The target is a protein of the acyl-CoA N-acyltransferase superfamily from Medicago truncatula. Its binding site combines a helical face with a neighbouring strand and loops, and the binder is a nanobody. All structures and binding effects here are computed, not measured at the bench.

Target sequence: MANIVGSGSPMIVWNEGTKRFETEDKKAYLEYVLRDNGKVLDLVHTFVPPSKRGLGLASHLTLAAFNHATSHSLSVIPTCSYISETFLPKNPSWNSVVYKESGQSHI

Starting nanobody: QVQLQESGGGLVQAGGSLRLSCAASGSISSLDSGGWYRQAPGKQREFVAISVTSGTLYAGSVKGRFTISRDNAKNTVYLQMNSLEPEDTAVYYCNVFANRVYYWGQGTQVTVSA

Folding the sequences together gives this model.
């Protein structure tokens, strides 16, 4: 029996110690760095092993991270190219959580 | 650990309303956040709404028509869907954050006929 039950919607664990959102078996994950005194969640690296592809895990990991940012009043930097180039274009409502540089220091 | 039970889906004519519920049970003291996502055939799962302590956020396509709410005493998340249109047809998934884990429901079908 596969580790994925028929729902196709795996639990995602927030692992504060490793700075990751991860599947329960820890084999797929989204790694982050906290910036700006913990007010900005920089999503830096998404990893899904080949054996777990086709299950939507990158999307689920990213959804967990954006839910987390919203719940904790954080902004997101979409450093990971999957997030900036694939996830956000397909989920534009999350753009409101994306960190917006205030511009040059003085306009 | 934590189980989610979604209900309230079904078939409705355009212009109608439905109310979805998502009750969380198991080893849980409270919900930190709750939200709704949907997936239409052949499309990716997309964000609909989220309720957090500091407020709510809606996808632009549902703002003004859908309202998310929570009953923290019952660990339940609701989605009131008004002015439904055929493009709202999808499987709707509840997502909750509790005990440092993001849980998904199994989904409930909403079908809006012309």
């Amino acid at each position: 029996m596969a580790n994925i039950v028929g729902s196709g919607s795996p639990m995602i664990v927030w692992n504060e110690g490793t700075k990751r959102f991860e599947t329960e078996d820890k084999k797929a994950y989204l790694e982050y760095v906290l910036r700006d005194n913990g007010k900005v969640l920089d999503l830096v690296h998404t990893f899904v092993p080949p054996s777990k592809r086709g299950l939507g895990l990158a999307s689920h990991l990213t959804l967990a991270a954006f839910n987390h940012a919203t719940s904790h009043s954080l902004s997101v930097i979409p450093t990971c190219s999957y997030i900036s180039e694939t996830f956000l274009p397909k989920n534009p409502s999350w753009n409101s959580v994306v960190y917006k540089e205030s511009g040059q220091s003085h306009i | 650990q934590v189980q989610l039970q979604e209900s309230g889906g079904g078939l409705v004519q355009a212009g109608g309303s439905l109310r979805l519920s998502c009750a969380a049970s198991g080893s849980i003291s409270s919900l930190d956040s709750g939200g709704w996502y949907r997936q239409a055939p052949g499309k990716q799962r997309e964000f609909v709404a989220i309720s957090v302590t500091s407020g709510t956020l809606y996808a632009g396509s549902v703002k003004g028509r859908f309202t998310i709410s929570r009953d923290n005493a019952k660990n339940t998340v609701y989605l009131q869907m008004n002015s439904l249109e055929p493009e709202d047809t999808a499987v709707y998934y509840c997502n909750v954050f509790a005990n440092r884990v993001y849980y998904w429901g199994q989904g409930t079908q909403v079908t809006v006929s012309a």

Residues are numbered sequentially along each chain, not by an antibody scheme. Every change is made to the binder's current lead, initially the starting nanobody.

## Trial 1: Ile50His

Q: The binder's Ile50, in CDR2, rests against the target's helical Asn67. Does Ile50His raise predicted binding?

A: It doesn't; binding is about flat, and Ile50 stays. Histidine hydrogen-bonds to the target's Asn67 and Thr70, but the cost of shedding water may offset those bonds.

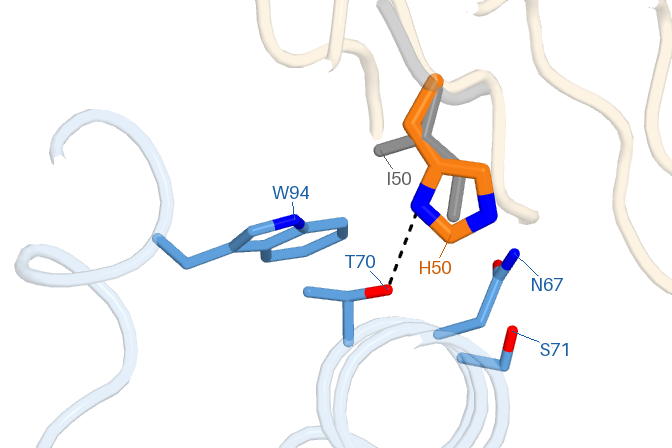
Ile50His near target Asn67 and Thr70, with the old side chain gray, the new one orange and target residues blue. These views use one predicted model apiece and draw its polar contacts as dashes; the text follows the consensus of the predictions, so the two can differ.

## Trial 2: Tyr102Val

Q: The binder's Tyr102, in CDR3, pairs backbones with the target's Ile12, contacts Phe21, Ala64, Asn67 and His68, and hydrogen-bonds to His68. Is Tyr102Val predicted to bind better?

A: No, far worse, and no reliable binding arrangement emerges. Valine is probably too short to span strand and helix.

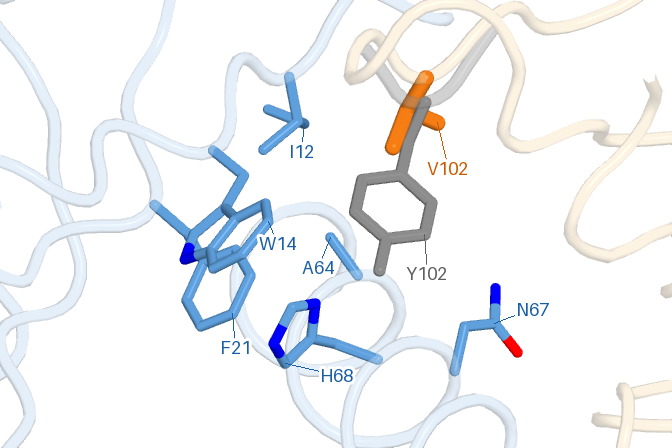
Tyr102Val laid onto the earlier pose, near target Ile12, Phe21 and His68.

## Trial 3: Val52Thr

Q: The binder's Val52, in CDR2, touches the target's Thr70 and Ser71. What happens to binding with Val52Thr?

A: It probably stays level, so Val52 remains. Threonine keeps only the Ser71 contact, though its similar shape seems adequate.

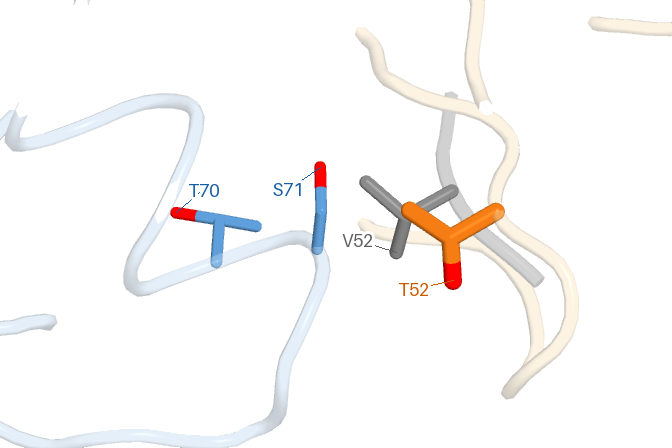
Val52Thr beside target Thr70 and Ser71.

## Trial 4: Arg100Ile

Q: The binder's Arg100, in CDR3, lies against the target's Trp14, pairs backbones with it and forms a salt bridge with Glu16. How does Arg100Ile affect complex formation?

A: The complex is predicted to be disfavoured. Only the backbone pairing survives, suggesting that arginine's reach and charge matter.

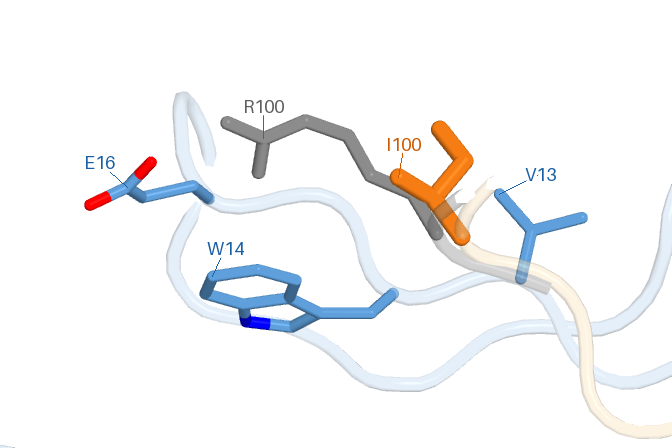
Arg100Ile near target Trp14 and Glu16.

## Trial 5: Tyr102Lys

Q: The binder's Tyr102 still bridges the target's Ile12 strand and His68 helix. Does Tyr102Lys hurt or help predicted binding?

A: It hurts greatly, leaving the binder's placement uncertain. A flexible, charged chain likely suits this largely nonpolar patch poorly.

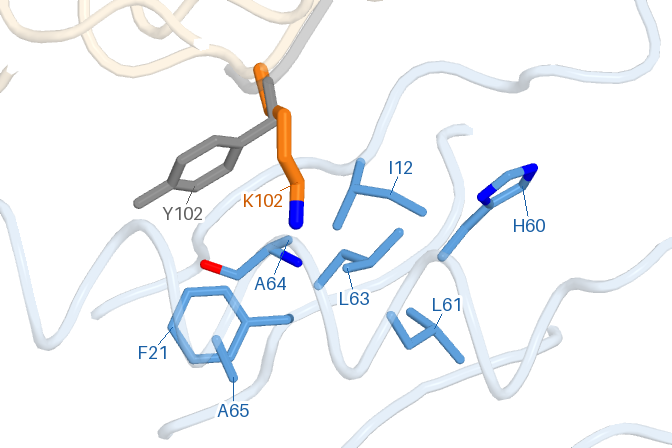
Tyr102Lys laid onto the earlier pose, near target Ile12, Phe21 and Ala64.

## Trial 6: Ile50Gly

Q: The binder's Ile50 leans on the target's Asn67. Would you expect Ile50Gly to weaken or strengthen the grip?

A: It weakens the predicted grip. Glycine makes no lasting target contact, and the binder's Gln44 also loses the target's Lys90. Removing the side chain probably leaves a gap.

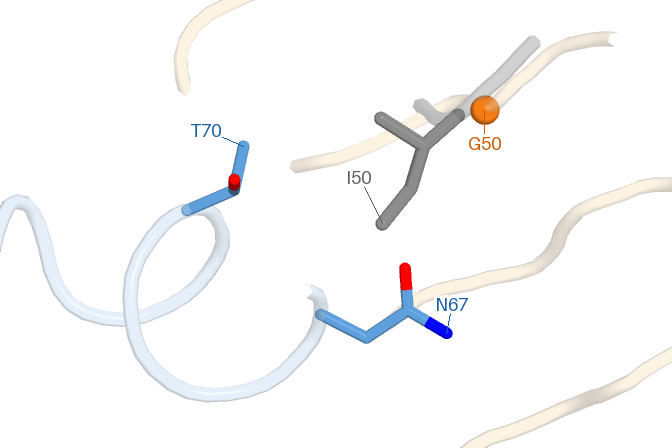
Ile50Gly near target Asn67 and Thr70.

## Trial 7: Asn99Gly

Q: The binder's Asn99, in CDR3, has no persistent target contact. Does Asn99Gly raise predicted binding?

A: It doesn't; binding is about flat. Glycine also stays clear of the target, which probably explains the indifference. The lead is still the starting design.

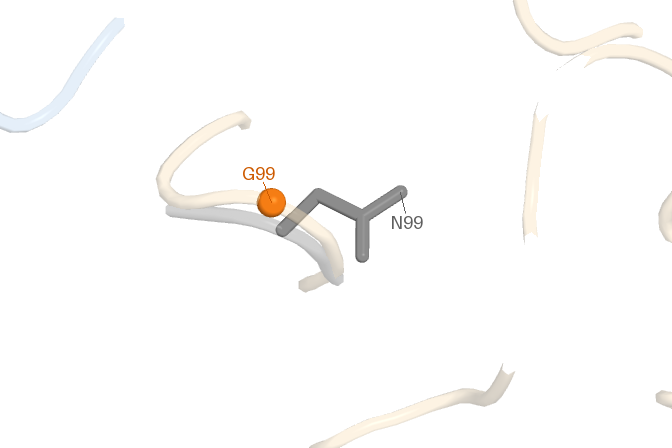
Asn99Gly, with no target residue close enough to draw.

## Trial 8: Val101Met

Q: The binder's Val101, in CDR3, contacts the target's Met11. Is Val101Met predicted to bind better?

A: No, worse, although methionine reaches both Met11 and Val13. The contacts don't explain this; perhaps branched valine better supports the extended backbone between binder residues 100 and 102.

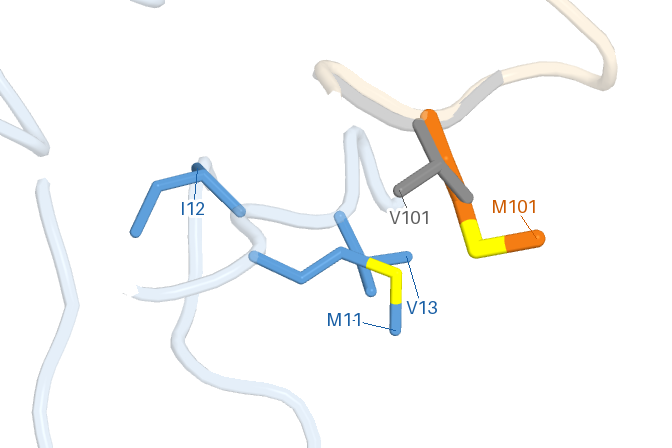
Val101Met beside target Met11, Ile12 and Val13.

## Trial 9: Ile50Leu

Q: The binder's Ile50 touches only the target's Asn67. What happens to binding with Ile50Leu?

A: It probably improves, and this variant becomes the current lead. Leucine contacts Thr70 as well as Asn67. Branching farther from the backbone seems to fit the helix better at the same size.

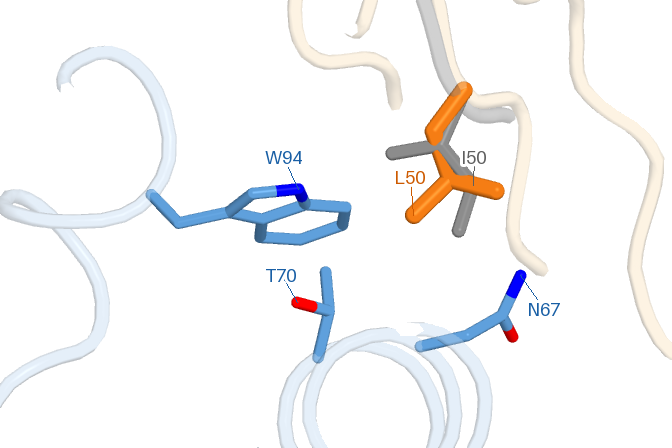
Ile50Leu near target Asn67, Thr70 and Trp94.

## Trial 10: Leu50Tyr

Q: The binder's Leu50 now covers the target's Asn67 and Thr70. How does Leu50Tyr affect complex formation?

A: The complex is predicted to be disfavoured, so Leu50 stays. Tyrosine hydrogen-bonds to Asn67 but loses Thr70. Close nonpolar fit appears more valuable here than an added polar bond.

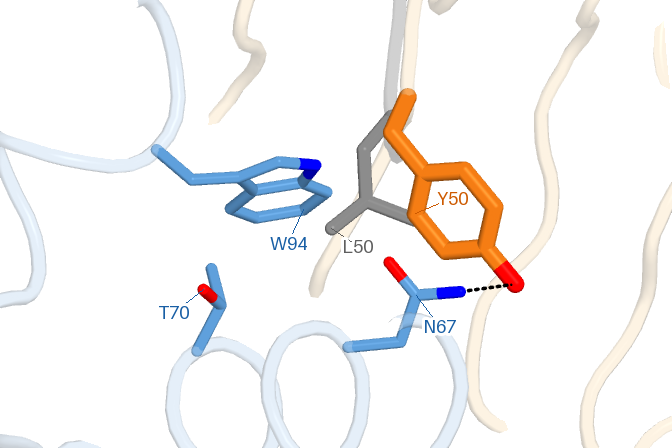
Leu50Tyr near target Asn67, Thr70 and Trp94.

## Trial 11: Phe97Tyr

Q: The binder's Phe97, in CDR3, grazes the target's Trp14 in the current lead. Does Phe97Tyr hurt or help predicted binding?

A: It hurts. Tyrosine only brushes Trp14, Asn67, His68 and His72, while the binder's Arg45 loses its hydrogen bond to the target's Ser9. The hydroxyl may be crowded in without a good partner.

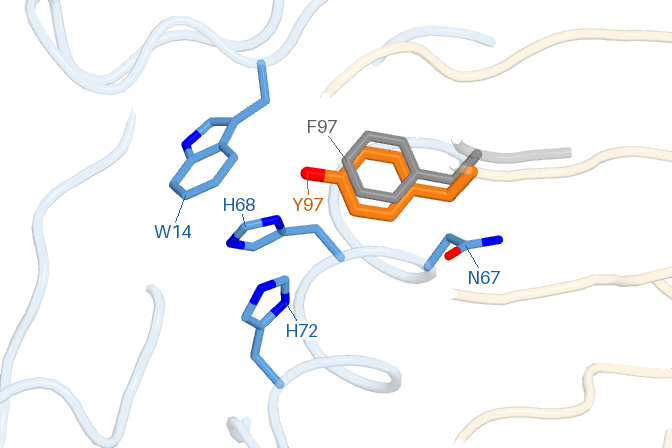
Phe97Tyr near target Trp14, Asn67, His68 and His72.

## Trial 12: Tyr102Phe

Q: The binder's Tyr102 keeps its Ile12 backbone pairing and touches the target's Phe21, Ala64, Asn67 and His68, but no longer hydrogen-bonds to His68. Would you expect Tyr102Phe to weaken or strengthen the grip?

A: It strengthens the predicted grip and joins Leu50 in the current lead. Phenylalanine retains those contacts and also nestles against Ile12. The ring probably does the work, and an unpaired hydroxyl is costly to bury.

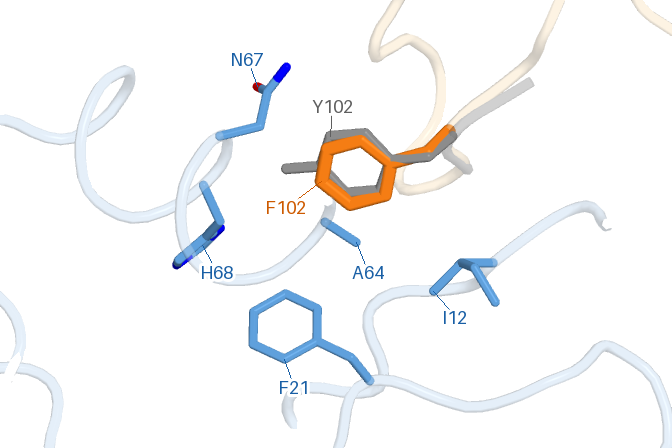
Tyr102Phe among target Ile12, Phe21, Ala64, Asn67 and His68.

## Trial 13: Ser33Ala

Q: The binder's Ser33, in CDR1, hydrogen-bonds to the target's Asn67. Does Ser33Ala raise predicted binding?

A: It doesn't; it lowers it sharply. Alanine merely skims Asn67 and Ser71, and losing the hydroxyl may leave Asn67 short of a polar partner.

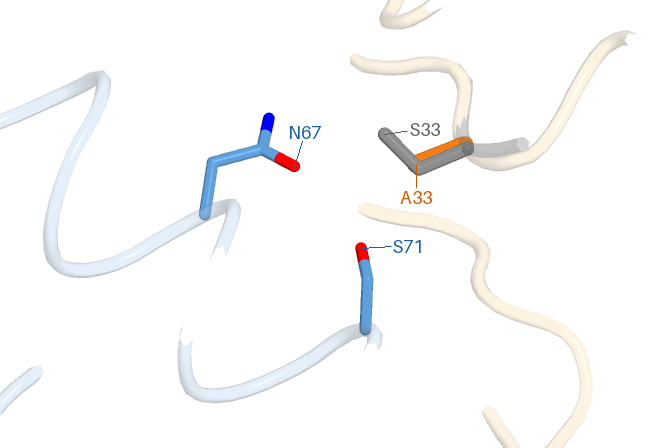
Ser33Ala near target Asn67 and Ser71.

## Trial 14: Val52Thr

Q: The binder's Val52 still touches the target's Thr70 and Ser71. With Leu50 and Phe102 present, is Val52Thr predicted to bind better?

A: No, comparably, and Val52 stays. Threonine keeps both contacts. The binder's Ser54 gains hydrogen bonds to the target's Ser71 backbone and Ser73, while Phe102 loses His68; these shifts may cancel.

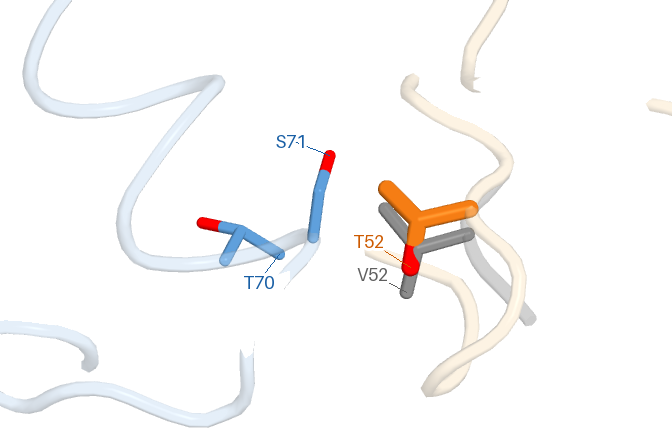
Val52Thr beside target Thr70 and Ser71.

## Trial 15: Phe102Trp

Q: The binder's Phe102 sits among the target's Ile12, Phe21, Ala64, Asn67 and His68. What happens to binding with Phe102Trp?

A: It probably deteriorates badly. Tryptophan keeps the backbone pairing and hydrogen-bonds to Ala64's backbone, but loses its snug contact with Ile12 and Phe21. The binder's Ser33 switches from Asn67 to Ser71, and its Tyr37 bonds to Asn67. The larger ring seems not to fit.

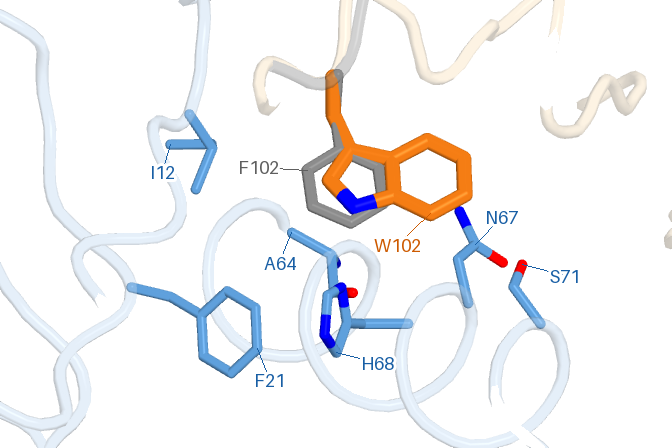
Phe102Trp near target Ile12, Phe21, Ala64 and His68.

## Trial 16: Arg100Phe

Q: The binder's Arg100 still engages the target's Trp14 and Glu16. How does Arg100Phe affect complex formation?

A: The complex is predicted to be strongly disfavoured, with no dependable docking arrangement. Like isoleucine, phenylalanine cannot form the salt bridge, and its rigid bulk may add a further penalty.

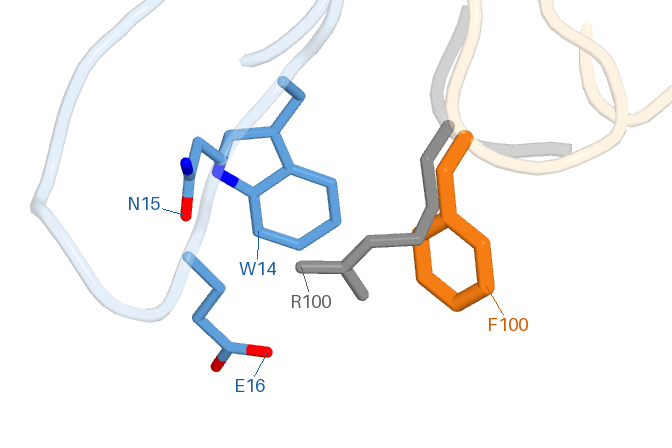
Arg100Phe near target Trp14, Asn15 and Glu16.

## Trial 17: Tyr103Thr

Q: The binder's Tyr103, in CDR3, lies against the target's Met11. Does Tyr103Thr hurt or help predicted binding?

A: It helps, and the change is kept, although threonine hardly reaches Met11. The binder's Asp32 backbone gains a hydrogen bond to the target's Ser71. Its Tyr37 bonds to Asn67 as Ser33 lets go, but loses Trp94, and Phe97 takes over the Phe21 contact from Phe102. The smaller residue may let the whole binder settle differently.

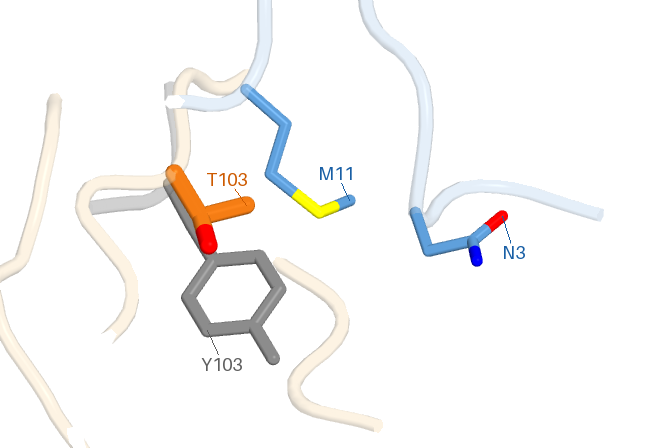
Tyr103Thr near target Asn3 and Met11.

## What this target wants

The best design carries Ile50Leu, Tyr102Phe and Tyr103Thr. It is predicted to bind far better than the start, with a confidently modelled interface.

Final nanobody: QVQLQESGGGLVQAGGSLRLSCAASGSISSLDSGGWYRQAPGKQREFVALSVTSGTLYAGSVKGRFTISRDNAKNTVYLQMNSLEPEDTAVYYCNVFANRVFTWGQGTQVTVSA

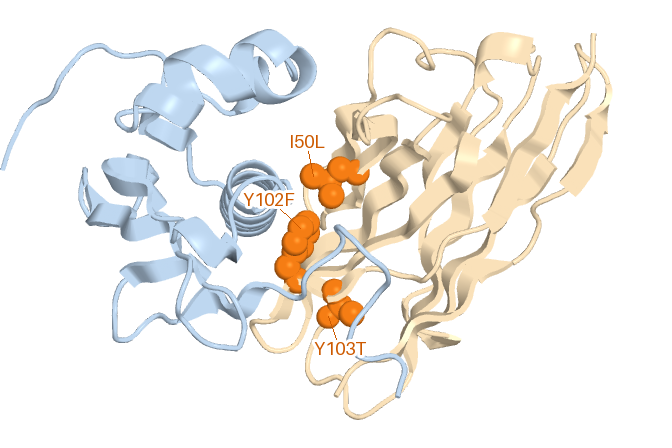
The final complex, with the target pale blue, the binder pale orange and the changed side chains as orange spheres.

The predictions favour a CDR3 that pairs backbones with the target's Ile12 and Trp14. Binder position 102 does best with phenylalanine between strand and helix; small, charged or oversized replacements fare very poorly. Position 100 favours arginine, reaching the target's Glu16, over the hydrophobic residues tried. Compact valine and threonine suit positions 101 and 103, and phenylalanine beats tyrosine at 97.

Along the target's helix, leucine is preferred at binder position 50, while 52 accepts valine or threonine. The target's Asn67 appears to want a polar partner, supplied by the binder's Ser33 or, in the final design, Tyr37. Untested binder framework residues complete the interface: Phe47 meets the target's Trp94, Trp104 meets His60 and Leu63, and Arg45 bonds to Ser9.

Above all, the predictions argue against adding bulk or polar groups merely to gain contacts, since extra hydrogen bonds repeatedly fail to improve on a well-fitted nonpolar side chain.